# Shaping an antibody against a YciI-related protein

A tryptophan sits on one helix of our target, a YCII-related domain-containing protein from Pseudomonadota, and the starting antibody Fv reaches across it and a neighbouring helix. The structures and binding effects here, however believable, are computed and not measured.

Target: MKYMLAIFEDEANYPGGEDGEAWRAVLGKHMAFGGALAQAGVEFSGAGLHLSHSATTVRTAADGSQAVHDGPYAETKELLGGFYVIEVASLDEAIAWAKQVPHGAHGAVEVRPVLGMPG

Starting design: VH: QVQLVESGGGVVQPGGSLRLSCAASGFTFSDYEMHWVRQVPGKGLEWVAIINKKGSFTYYADSVQGRFTISRDNSKKTLFLRMNSLRAEDTAVYYCAKRLSRSSPLGYWGQGTLVTVSS VL: DIQMTQSPSTLSASVGDRVTITCRASQGIINYLAWYQQKPGKAPKLLIYKASNLQSGVPSRFSGSGSGTEFTLTITSLQPEDFATYYCQQGFGPTTFGQGTKVEIK

Folding the sequences together gives this model.
């Protein structure tokens, strides 16, 4: 069964942004996490995202009109930073893997079953 | 029926370079990620590197990061390990290995090739 | 990294003995644990995967148990061909191996 691991980050943890040491360190940890999934033979995909200032949001109003805004949709402290999709036998196994996902302080990983994919 | 045959080992001076090869047969090589694992004679096992089936993802042990390069040629069913800036602690038998099946550990190993780094 | 600690490091036994080797992980690894046998000059041979599944062609006198942080390999009537070094390997984090347990003839 496939699960999405959505990673939410406090971007204050990355001084210097994508040029900073903290950013390079967390990317290295994600390489290690991907290595562990691969070595376990767990089918996975995913991507890290650029920091939220690079986001563009398209909103659709009730009347069907659409607006385009710079920035992420959510203006919370913890913002979407990346994701994995993994194939494991159970939710408990997906949660165990999610506990290994790297992120900074106050980060979170949301585990959600992927819709509509038998076997 | 699965066969993995390593070659290219030998004696090299510190700071030198060496390229290991692993010829694979008896399975669809391009369907599997491949691994290198090493063992200092008379001592334990250390995982070294992984490459995914397409060659687009690689991951290395910290002890070899930046010095070793794993690569593959799927048309020739061959796995490679290029070793640069060799050190005495790289002296080991090097095995190529393949997992049994999906979500399985390394079940198929070659016989290994010895690399000796000495002055 | 997840550290794997095997005990004992060396074990002396006689043919017919029941032997037990323990592997402890520094953090929980669910059942992502494999056992290997290795004889001098040979590649490791997979015995047990996912903590308790016997690999095809491995004699039924070998068994594995455990989950989380503590795992056991048991040989229930040691045979002459079983004198070897045994390694555990975790596959939940970046791959690491235990330091090995050498099973020697008494």
């Amino acid at each position: 069964m496939k699960y999405m691991l959505a990673i939410f980050e406090d971007e204050a943890n990355y001084p210097g942004g994508e040029d900073g040491e903290a950013w390079r360190a967390v990317l290295g940890k994600h390489m290690a996490f991907g290595g562990a999934l691969a070595q376990a033979g767990v089918e996975f995909s995913g991507a890290g995202l650029h920091l939220s200032h690079s986001a563009t949001t398209v909103r659709t109003a009730a009347d069907g009109s659409q607006a385009v805004h710079d920035g992420p949709y959510a203006e919370t402290k913890e913002l979407l930073g990346g994701f994995y999709v993994i194939e494991v036998a159970s939710l408990d196994e997906a949660i165990a893997w999610a506990k290994q996902v790297p992120h900074g302080a106050h980060g979170a990983v949301e585990v959600r079953p992927v819709l509509g994919m038998p076997g | 029926q699965v066969q993995l045959v390593e070659s290219g080992g030998g004696v090299v001076q510190p700071g030198g370079s060496l390229r290991l090869s692993c010829a694979a047969s008896g399975f669809t090589f391009s369907d599997y990620e491949m691994h290198w694992v090493r063992q200092v004679p008379g001592k334990g096992l250390e995982w070294v590197a992984i490459i995914n089936k397409k060659g687009s993802f690689t991951y290395y042990a910290d002890s070899v990061q930046g010095r070793f390069t794993i690569s593959r040629d799927n048309s020739k069913k061959t796995l490679f390990l290029r070793m640069n800036s060799l050190r005495a602690e790289d002296t080991a038998v090097y095995y190529c290995a393949k997992r049994l099946s999906r979500s399985s550990p390394l079940g198929y190993w070659g016989q290994g090739t010895l690399v000796t780094v000495s002055s | 990294d997840i550290q794997m600690t095997q005990s004992p490091s060396t074990l002396s036994a006689s043919v017919g003995d029941r032997v037990t080797i323990t592997c402890r992980a520094s953090q929980g690894i669910i059942n992502y644990l494999a056992w290997y046998q290795q004889k001098p000059g040979k590649a490791p041979k997979l015995l047990i995967y996912k903590a308790s599944n016997l690999q095809s062609g491995v004699p039924s006198r070998f068994s594995g148990s455990g989950s989380g942080t503590e795992f056991t390999l048991t040989i229930t009537s040691l045979q002459p061909e079983d004198f070897a070094t045994y390694y555990c390997q975790q596959g939940f984090g970046p791959t690491t191996f235990g330091q090995g347990t050498k099973v020697e003839i008494k």

Binder residues are marked HC (heavy chain) or LC (light chain), and unmarked residues are the target's. Numbering is sequential along each chain. That tryptophan is Trp97.

## Step 1: HC R99L, LC T95P

HC Arg99 rests on Gly41, and LC Thr95 hydrogen-bonds to Gln39 through backbone and side chain. Do these mutations leave predicted binding better or worse? Worse. No reliable pose emerges. Proline lacks both a backbone NH and a hydroxyl, which may matter, though either mutation could be responsible.

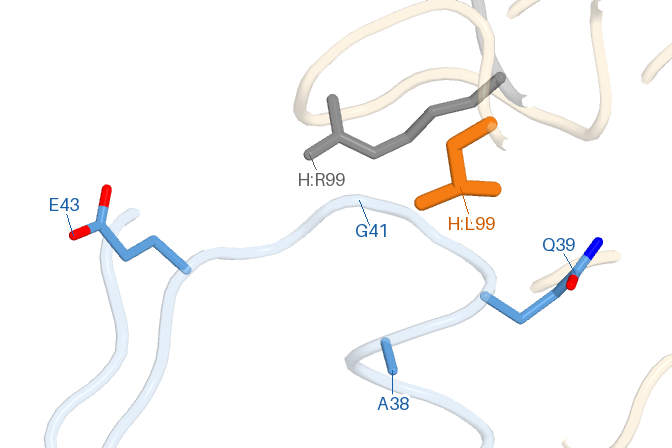
HC R99L near Ala38, Gln39, Gly41 and Glu43, with the old side chain gray, the new one orange and target residues blue. Throughout, dashed lines are the polar contacts of just the one model drawn; the description keeps to bonds found in a majority of the models.

## Step 2: HC Y59R

HC Tyr59 lies against Met31, Ala32 and Gly35. Does arginine improve predicted binding? No, it makes it worse, and the pose is uncertain. A long, positive side chain probably suits this small nonpolar patch poorly.

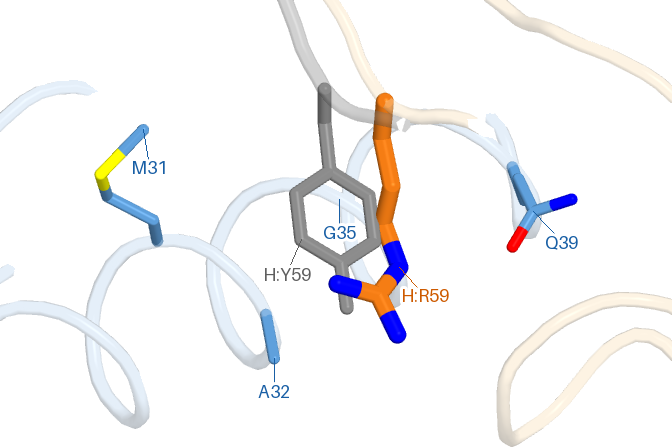
HC Y59R near Met31, Ala32, Gly35 and Gln39.

## Step 3: HC F57L

HC Phe57 covers Met31, Gly34 and Gly35. Would leucine tighten or loosen the modelled grip? Loosen it, leaving no dependable placement. In this pose, a flat ring may cover the glycines better.

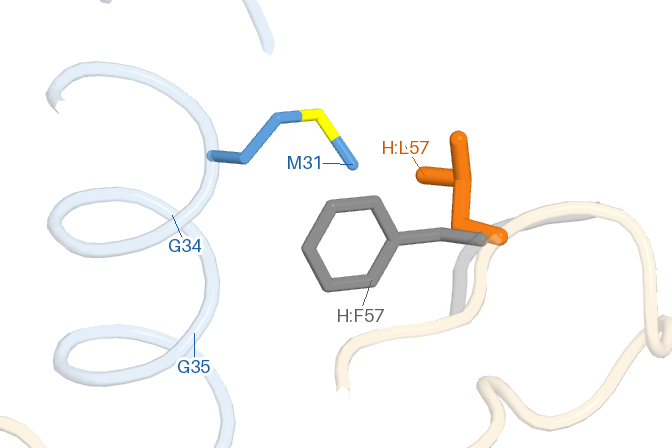
HC F57L laid onto the earlier pose, near Met31, Gly34 and Gly35.

## Step 4: HC Y59L, LC I30V, LC G91P

HC Tyr59 meets Met31, Ala32 and Gly35; LC Ile30 meets Glu93 and Ala96; LC Gly91 grazes Ala36, Ala40 and Trp97. A quick check on the prediction: gain, loss or wash? Loss. With three mutations and no trustworthy pose, the cause stays open.

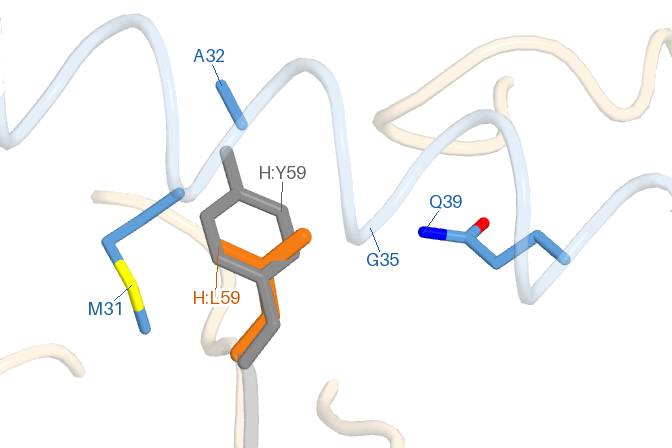
HC Y59L laid onto the earlier pose, near Met31, Ala32, Gly35 and Gln39.

## Step 5: HC S103N

HC Ser103 hydrogen-bonds to the Gly41 backbone through both its backbone and its hydroxyl. With asparagine, does predicted binding drop? No, it holds about steady. The backbone bond survives, and a new contact between HC Arg102 and Glu43 may offset the lost side-chain bond. The starting design remains the running best.

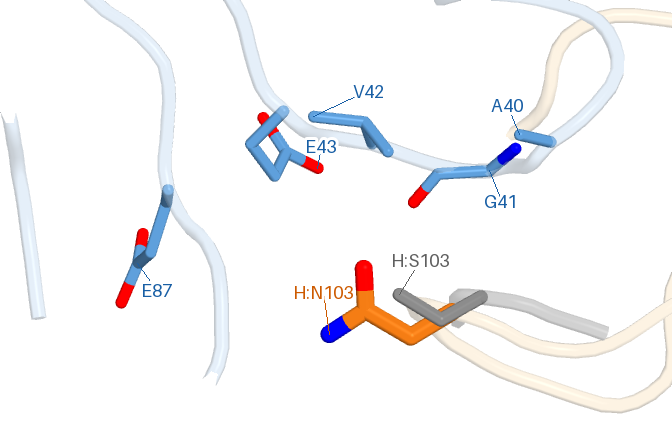
HC S103N near Ala40, Gly41, Val42, Glu43 and Glu87.

## Step 6: LC G91L

LC Gly91 only brushes Ala36, Ala40 and Trp97. Does the leucine variant retain, exceed or fall short of the running best's predicted binding? It exceeds it and is carried forward.

LC Leu91 presses on Ala40, probably filling space that glycine leaves empty. Meanwhile, HC Arg99 leaves Gly41, and LC Thr95 trades its side-chain hydrogen bond to Gln39 for packing.

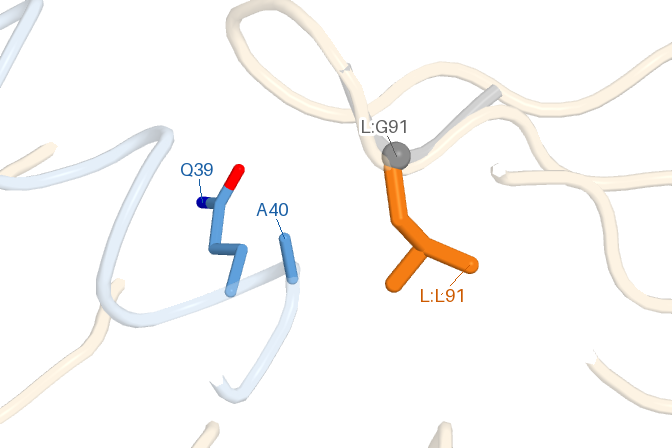
LC G91L near Gln39 and Ala40.

## Step 7: LC F92S

LC Phe92 sits on Ala96, Trp97 and Gln100, with a backbone hydrogen bond to Gln100. Is predicted binding better or worse with serine? Far worse, and the pose is doubtful. Serine is likely too small and polar to cover this patch.

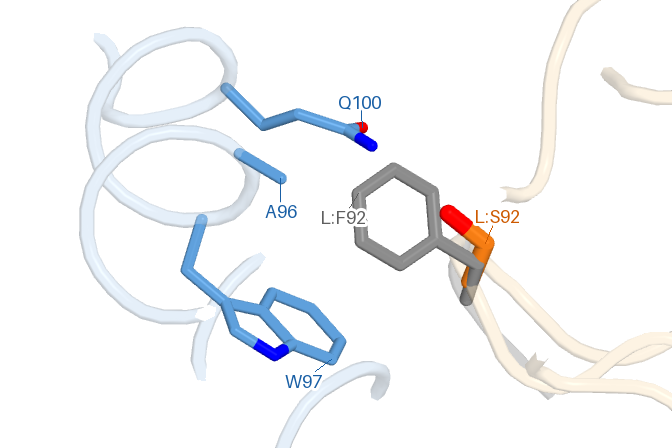
LC F92S near Ala96, Trp97 and Gln100.

## Step 8: HC F57L, HC Y59D, LC F92L

HC Phe57 and HC Tyr59 share the stretch from Met31 to Gly35, while LC Phe92 covers Ala96, Trp97 and Gln100. Do these mutations improve predicted binding? Yes, greatly, and all three join the running best.

The pose shifts. HC Leu57 meets Leu27 and Met31, and HC Asp59 touches Gly28 and Ala32 and forms a salt bridge with Lys29. LC Leu92 keeps the packing but loses the backbone bond. HC Ile50 moves from Ala38 onto Met31 and Ala32, HC Asn52 reaches Met31, and HC His35 and HC Trp47 release Gln39.

HC F57L alone is unfavourable, so its value seems to depend on the new setting. The salt bridge may help anchor that setting, but its share is not isolated.

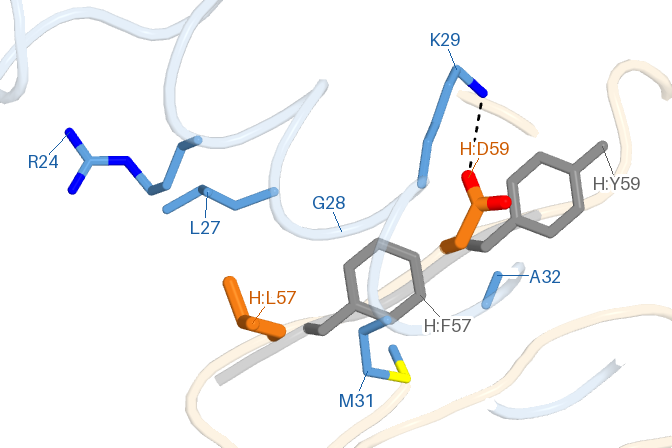
HC Y59D and HC F57L, with the old binder laid onto the new pose, near Arg24, Leu27, Gly28, Lys29, Met31 and Ala32.

## Step 9: HC R102Y, HC P105T, LC L92Q

HC Arg102 skims Ala38, HC Pro105 skims Gln39, and LC Leu92 lies on Ala96, Trp97 and Gln100. Would these mutations tighten or loosen the modelled grip? Loosen it sharply, with no credible pose. A polar residue at LC 92 is again suspect, though the HC mutations may contribute.

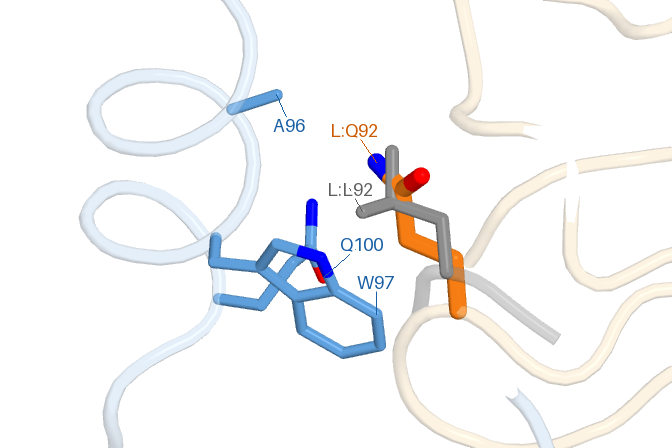
LC L92Q laid onto the earlier pose, near Ala96, Trp97 and Gln100.

## Step 10: HC L57F

HC Leu57 nestles against Leu27 and Met31. Is restoring phenylalanine a predicted gain, loss or wash? A large loss. The ring touches the same residues, so contacts alone don't explain it. Leucine's shape presumably fits the shifted pose better.

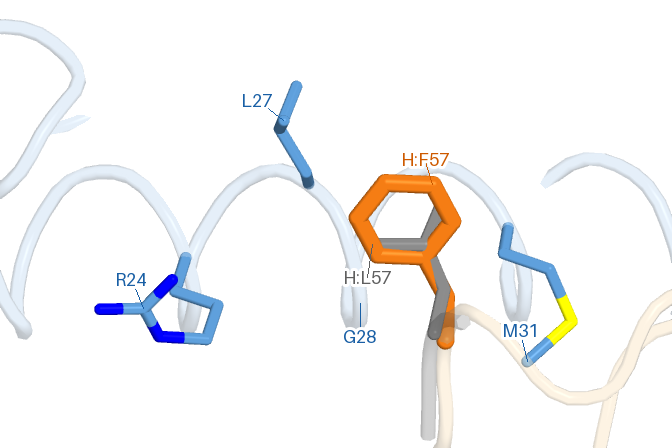
HC L57F near Arg24, Leu27, Gly28 and Met31.

## Step 11: HC P105E, LC Y32F, LC L91M

HC Pro105 grazes Gln39, and LC Leu91 contacts Gln39 and Ala40. LC Tyr32 packs against Ala40, Val42 and Trp97 and hydrogen-bonds to Glu93 and Trp97. Does predicted binding drop with these mutations? Yes, steeply, and the placement is unreliable. Losing the tyrosine hydroxyl is one plausible cause, untested on its own.

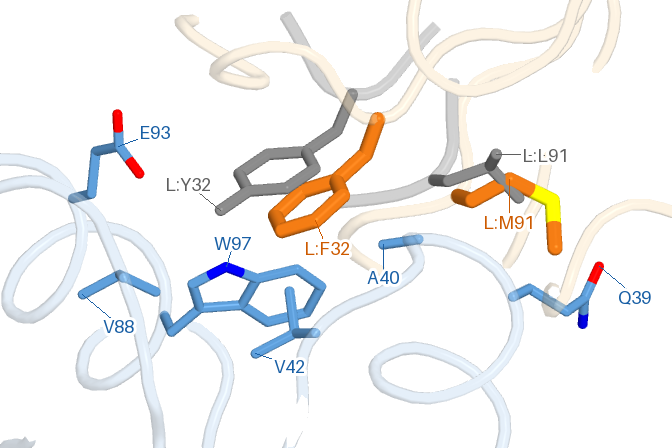
LC Y32F and LC L91M laid onto the earlier pose, near Gln39, Ala40, Val42, Val88, Glu93 and Trp97.

## Step 12: HC R102K, HC S103Y

HC Arg102 brushes Ala38, and HC Ser103 now hydrogen-bonds to that residue's backbone. Does this variant retain, exceed or fall short of the running best's predicted binding? It exceeds it, and both mutations stay.

HC Lys102 remains peripheral. HC Tyr103 spreads over Ala38, Gly41, Val42, Glu43 and Phe44 and hydrogen-bonds to the Phe44 backbone. That reach suggests the tyrosine matters more, although the two are only tested together.

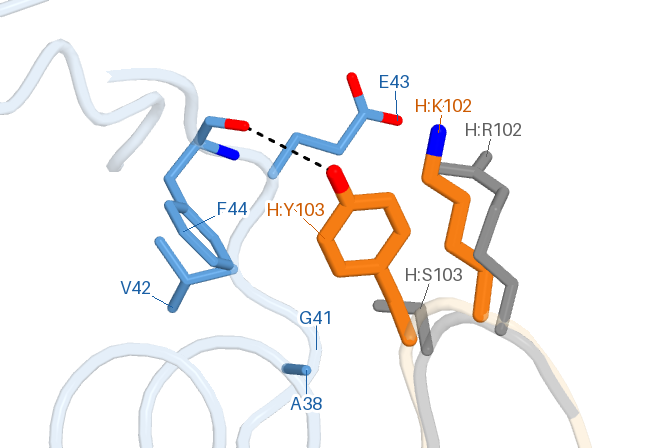
HC S103Y and HC R102K near Ala38, Gly41, Val42, Glu43 and Phe44.

## Step 13: HC S104L, LC G93S

HC Ser104 shares a backbone hydrogen bond with Ala38, and LC Gly93 skims Gln100. Do these mutations leave predicted binding better or worse? Worse.

LC Ser93 gains Phe33, but HC Leu104 loses the bond and only grazes Ala38 and Gln39. HC Tyr103 stops packing on Phe44, and LC Leu92 leaves Ala96, so the larger side chains may be displacing their neighbours.

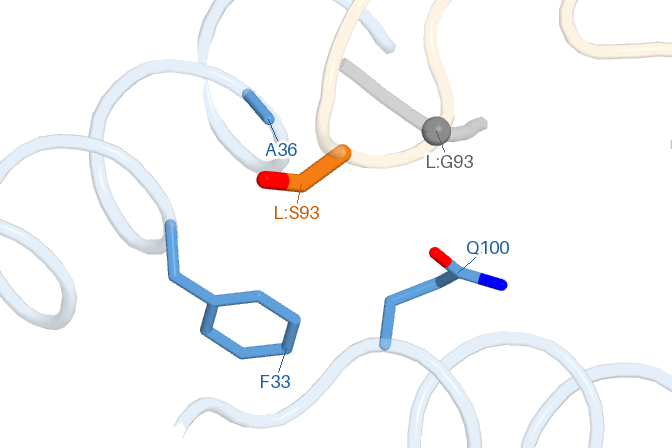
LC G93S near Phe33, Ala36 and Gln100.

## Step 14: HC N52M, LC Q89T

HC Asn52 rests on Met31, and LC Gln89 just reaches Gln39. Does this pair improve predicted binding? No, it makes it much worse. HC Met52 still meets Met31, but HC Ile50 no longer does, and LC Thr89 has no lasting target contact. Crowding around Met31 is possible, though these small differences hardly explain so large a drop.

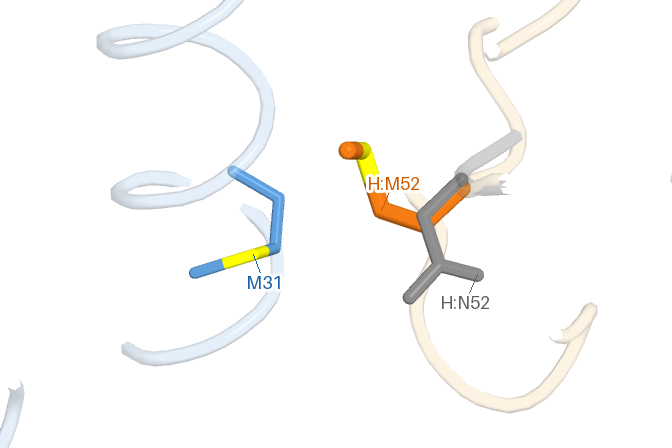
HC N52M near Met31.

## Step 15: LC P94L

LC Pro94 makes glancing contact with Gln100. Would leucine tighten or loosen the modelled grip? Neither, likely. It touches Gln100 just as lightly, suggesting a position at the rim, and the running best keeps proline.

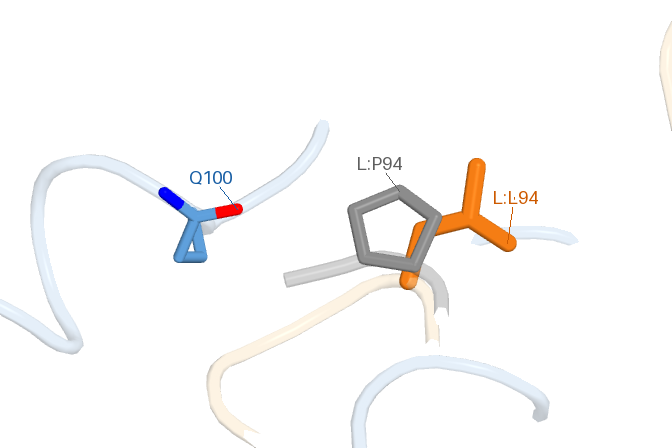
LC P94L near Gln100.

## Step 16: LC Y32N

LC Tyr32 spans Ala40, Val42 and Trp97 and hydrogen-bonds to Glu93 and Trp97. Is asparagine a predicted gain, loss or wash? A heavy loss. Only the Ala40 contact remains. Asparagine can form hydrogen bonds, but it apparently lacks the reach and the ring needed here.

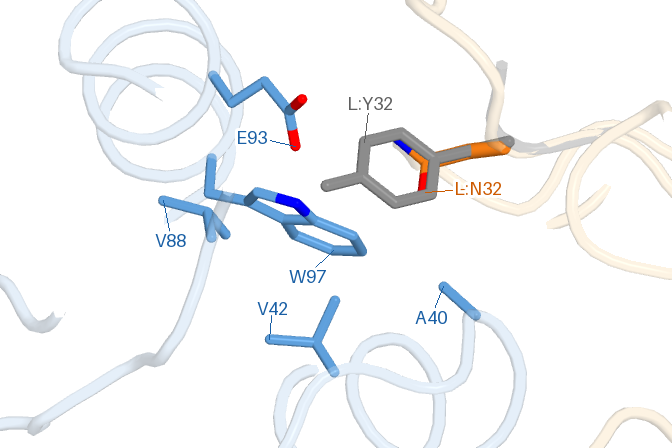
LC Y32N near Ala40, Val42, Val88, Glu93 and Trp97.

## Step 17: HC T58K, LC Y32G

HC Thr58 brushes Gly28 and Met31, while LC Tyr32 links Ala40 and Val42 with Glu93 and Trp97. Does predicted binding drop with these mutations? Yes, it drops.

HC Lys58 stays marginal, LC Gly32 hardly reaches Ala40, and HC Ser56 loses its backbone bond to Arg24. LC Ile30 gains Ala96 and Trp97, perhaps partly replacing the ring and making this loss milder than with asparagine.

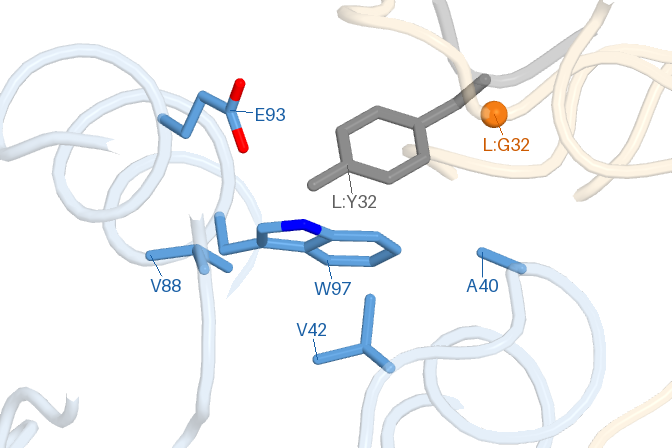
LC Y32G near Ala40, Val42, Val88, Glu93 and Trp97.

## What this target wants

The overall best comes from step 12 and carries HC F57L, HC Y59D, HC R102K, HC S103Y, LC G91L and LC F92L. It has a confidently modelled interface and is predicted to bind far better than the start.

Final design: VH: QVQLVESGGGVVQPGGSLRLSCAASGFTFSDYEMHWVRQVPGKGLEWVAIINKKGSLTDYADSVQGRFTISRDNSKKTLFLRMNSLRAEDTAVYYCAKRLSKYSPLGYWGQGTLVTVSS VL: DIQMTQSPSTLSASVGDRVTITCRASQGIINYLAWYQQKPGKAPKLLIYKASNLQSGVPSRFSGSGSGTEFTLTITSLQPEDFATYYCQQLLGPTTFGQGTKVEIK

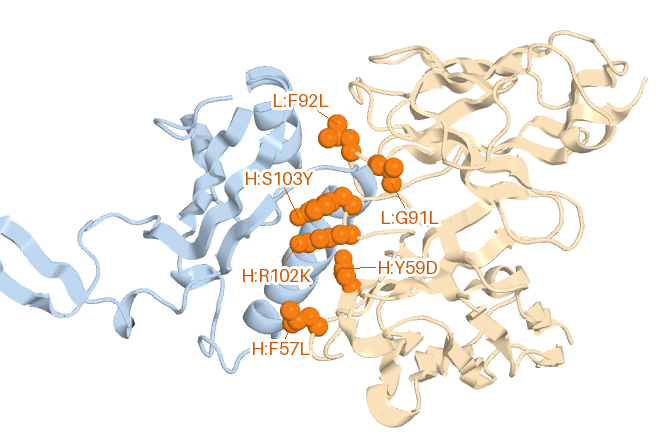
The final complex, with the target pale blue, the binder pale orange and side chains that differ from the start as orange spheres.

Around Trp97, the predictions favor tyrosine at LC 32, for both packing and hydrogen bonds. Beside it they favor leucine at LC 91, against Gln39 and Ala40, and a sizeable nonpolar residue such as leucine at LC 92.

On the neighbouring helix, they favor HC Leu57 against Leu27 and Met31 together with HC Asp59 facing Lys29, supported by HC Ile50 and HC Asn52. Further along, they favor HC Tyr103 reaching the Phe44 backbone, with HC Ser104 bonded to Ala38.

They argue against shrinking LC Tyr32, making LC 92 polar, putting arginine at HC 59, or returning phenylalanine to HC 57 once the pose has shifted.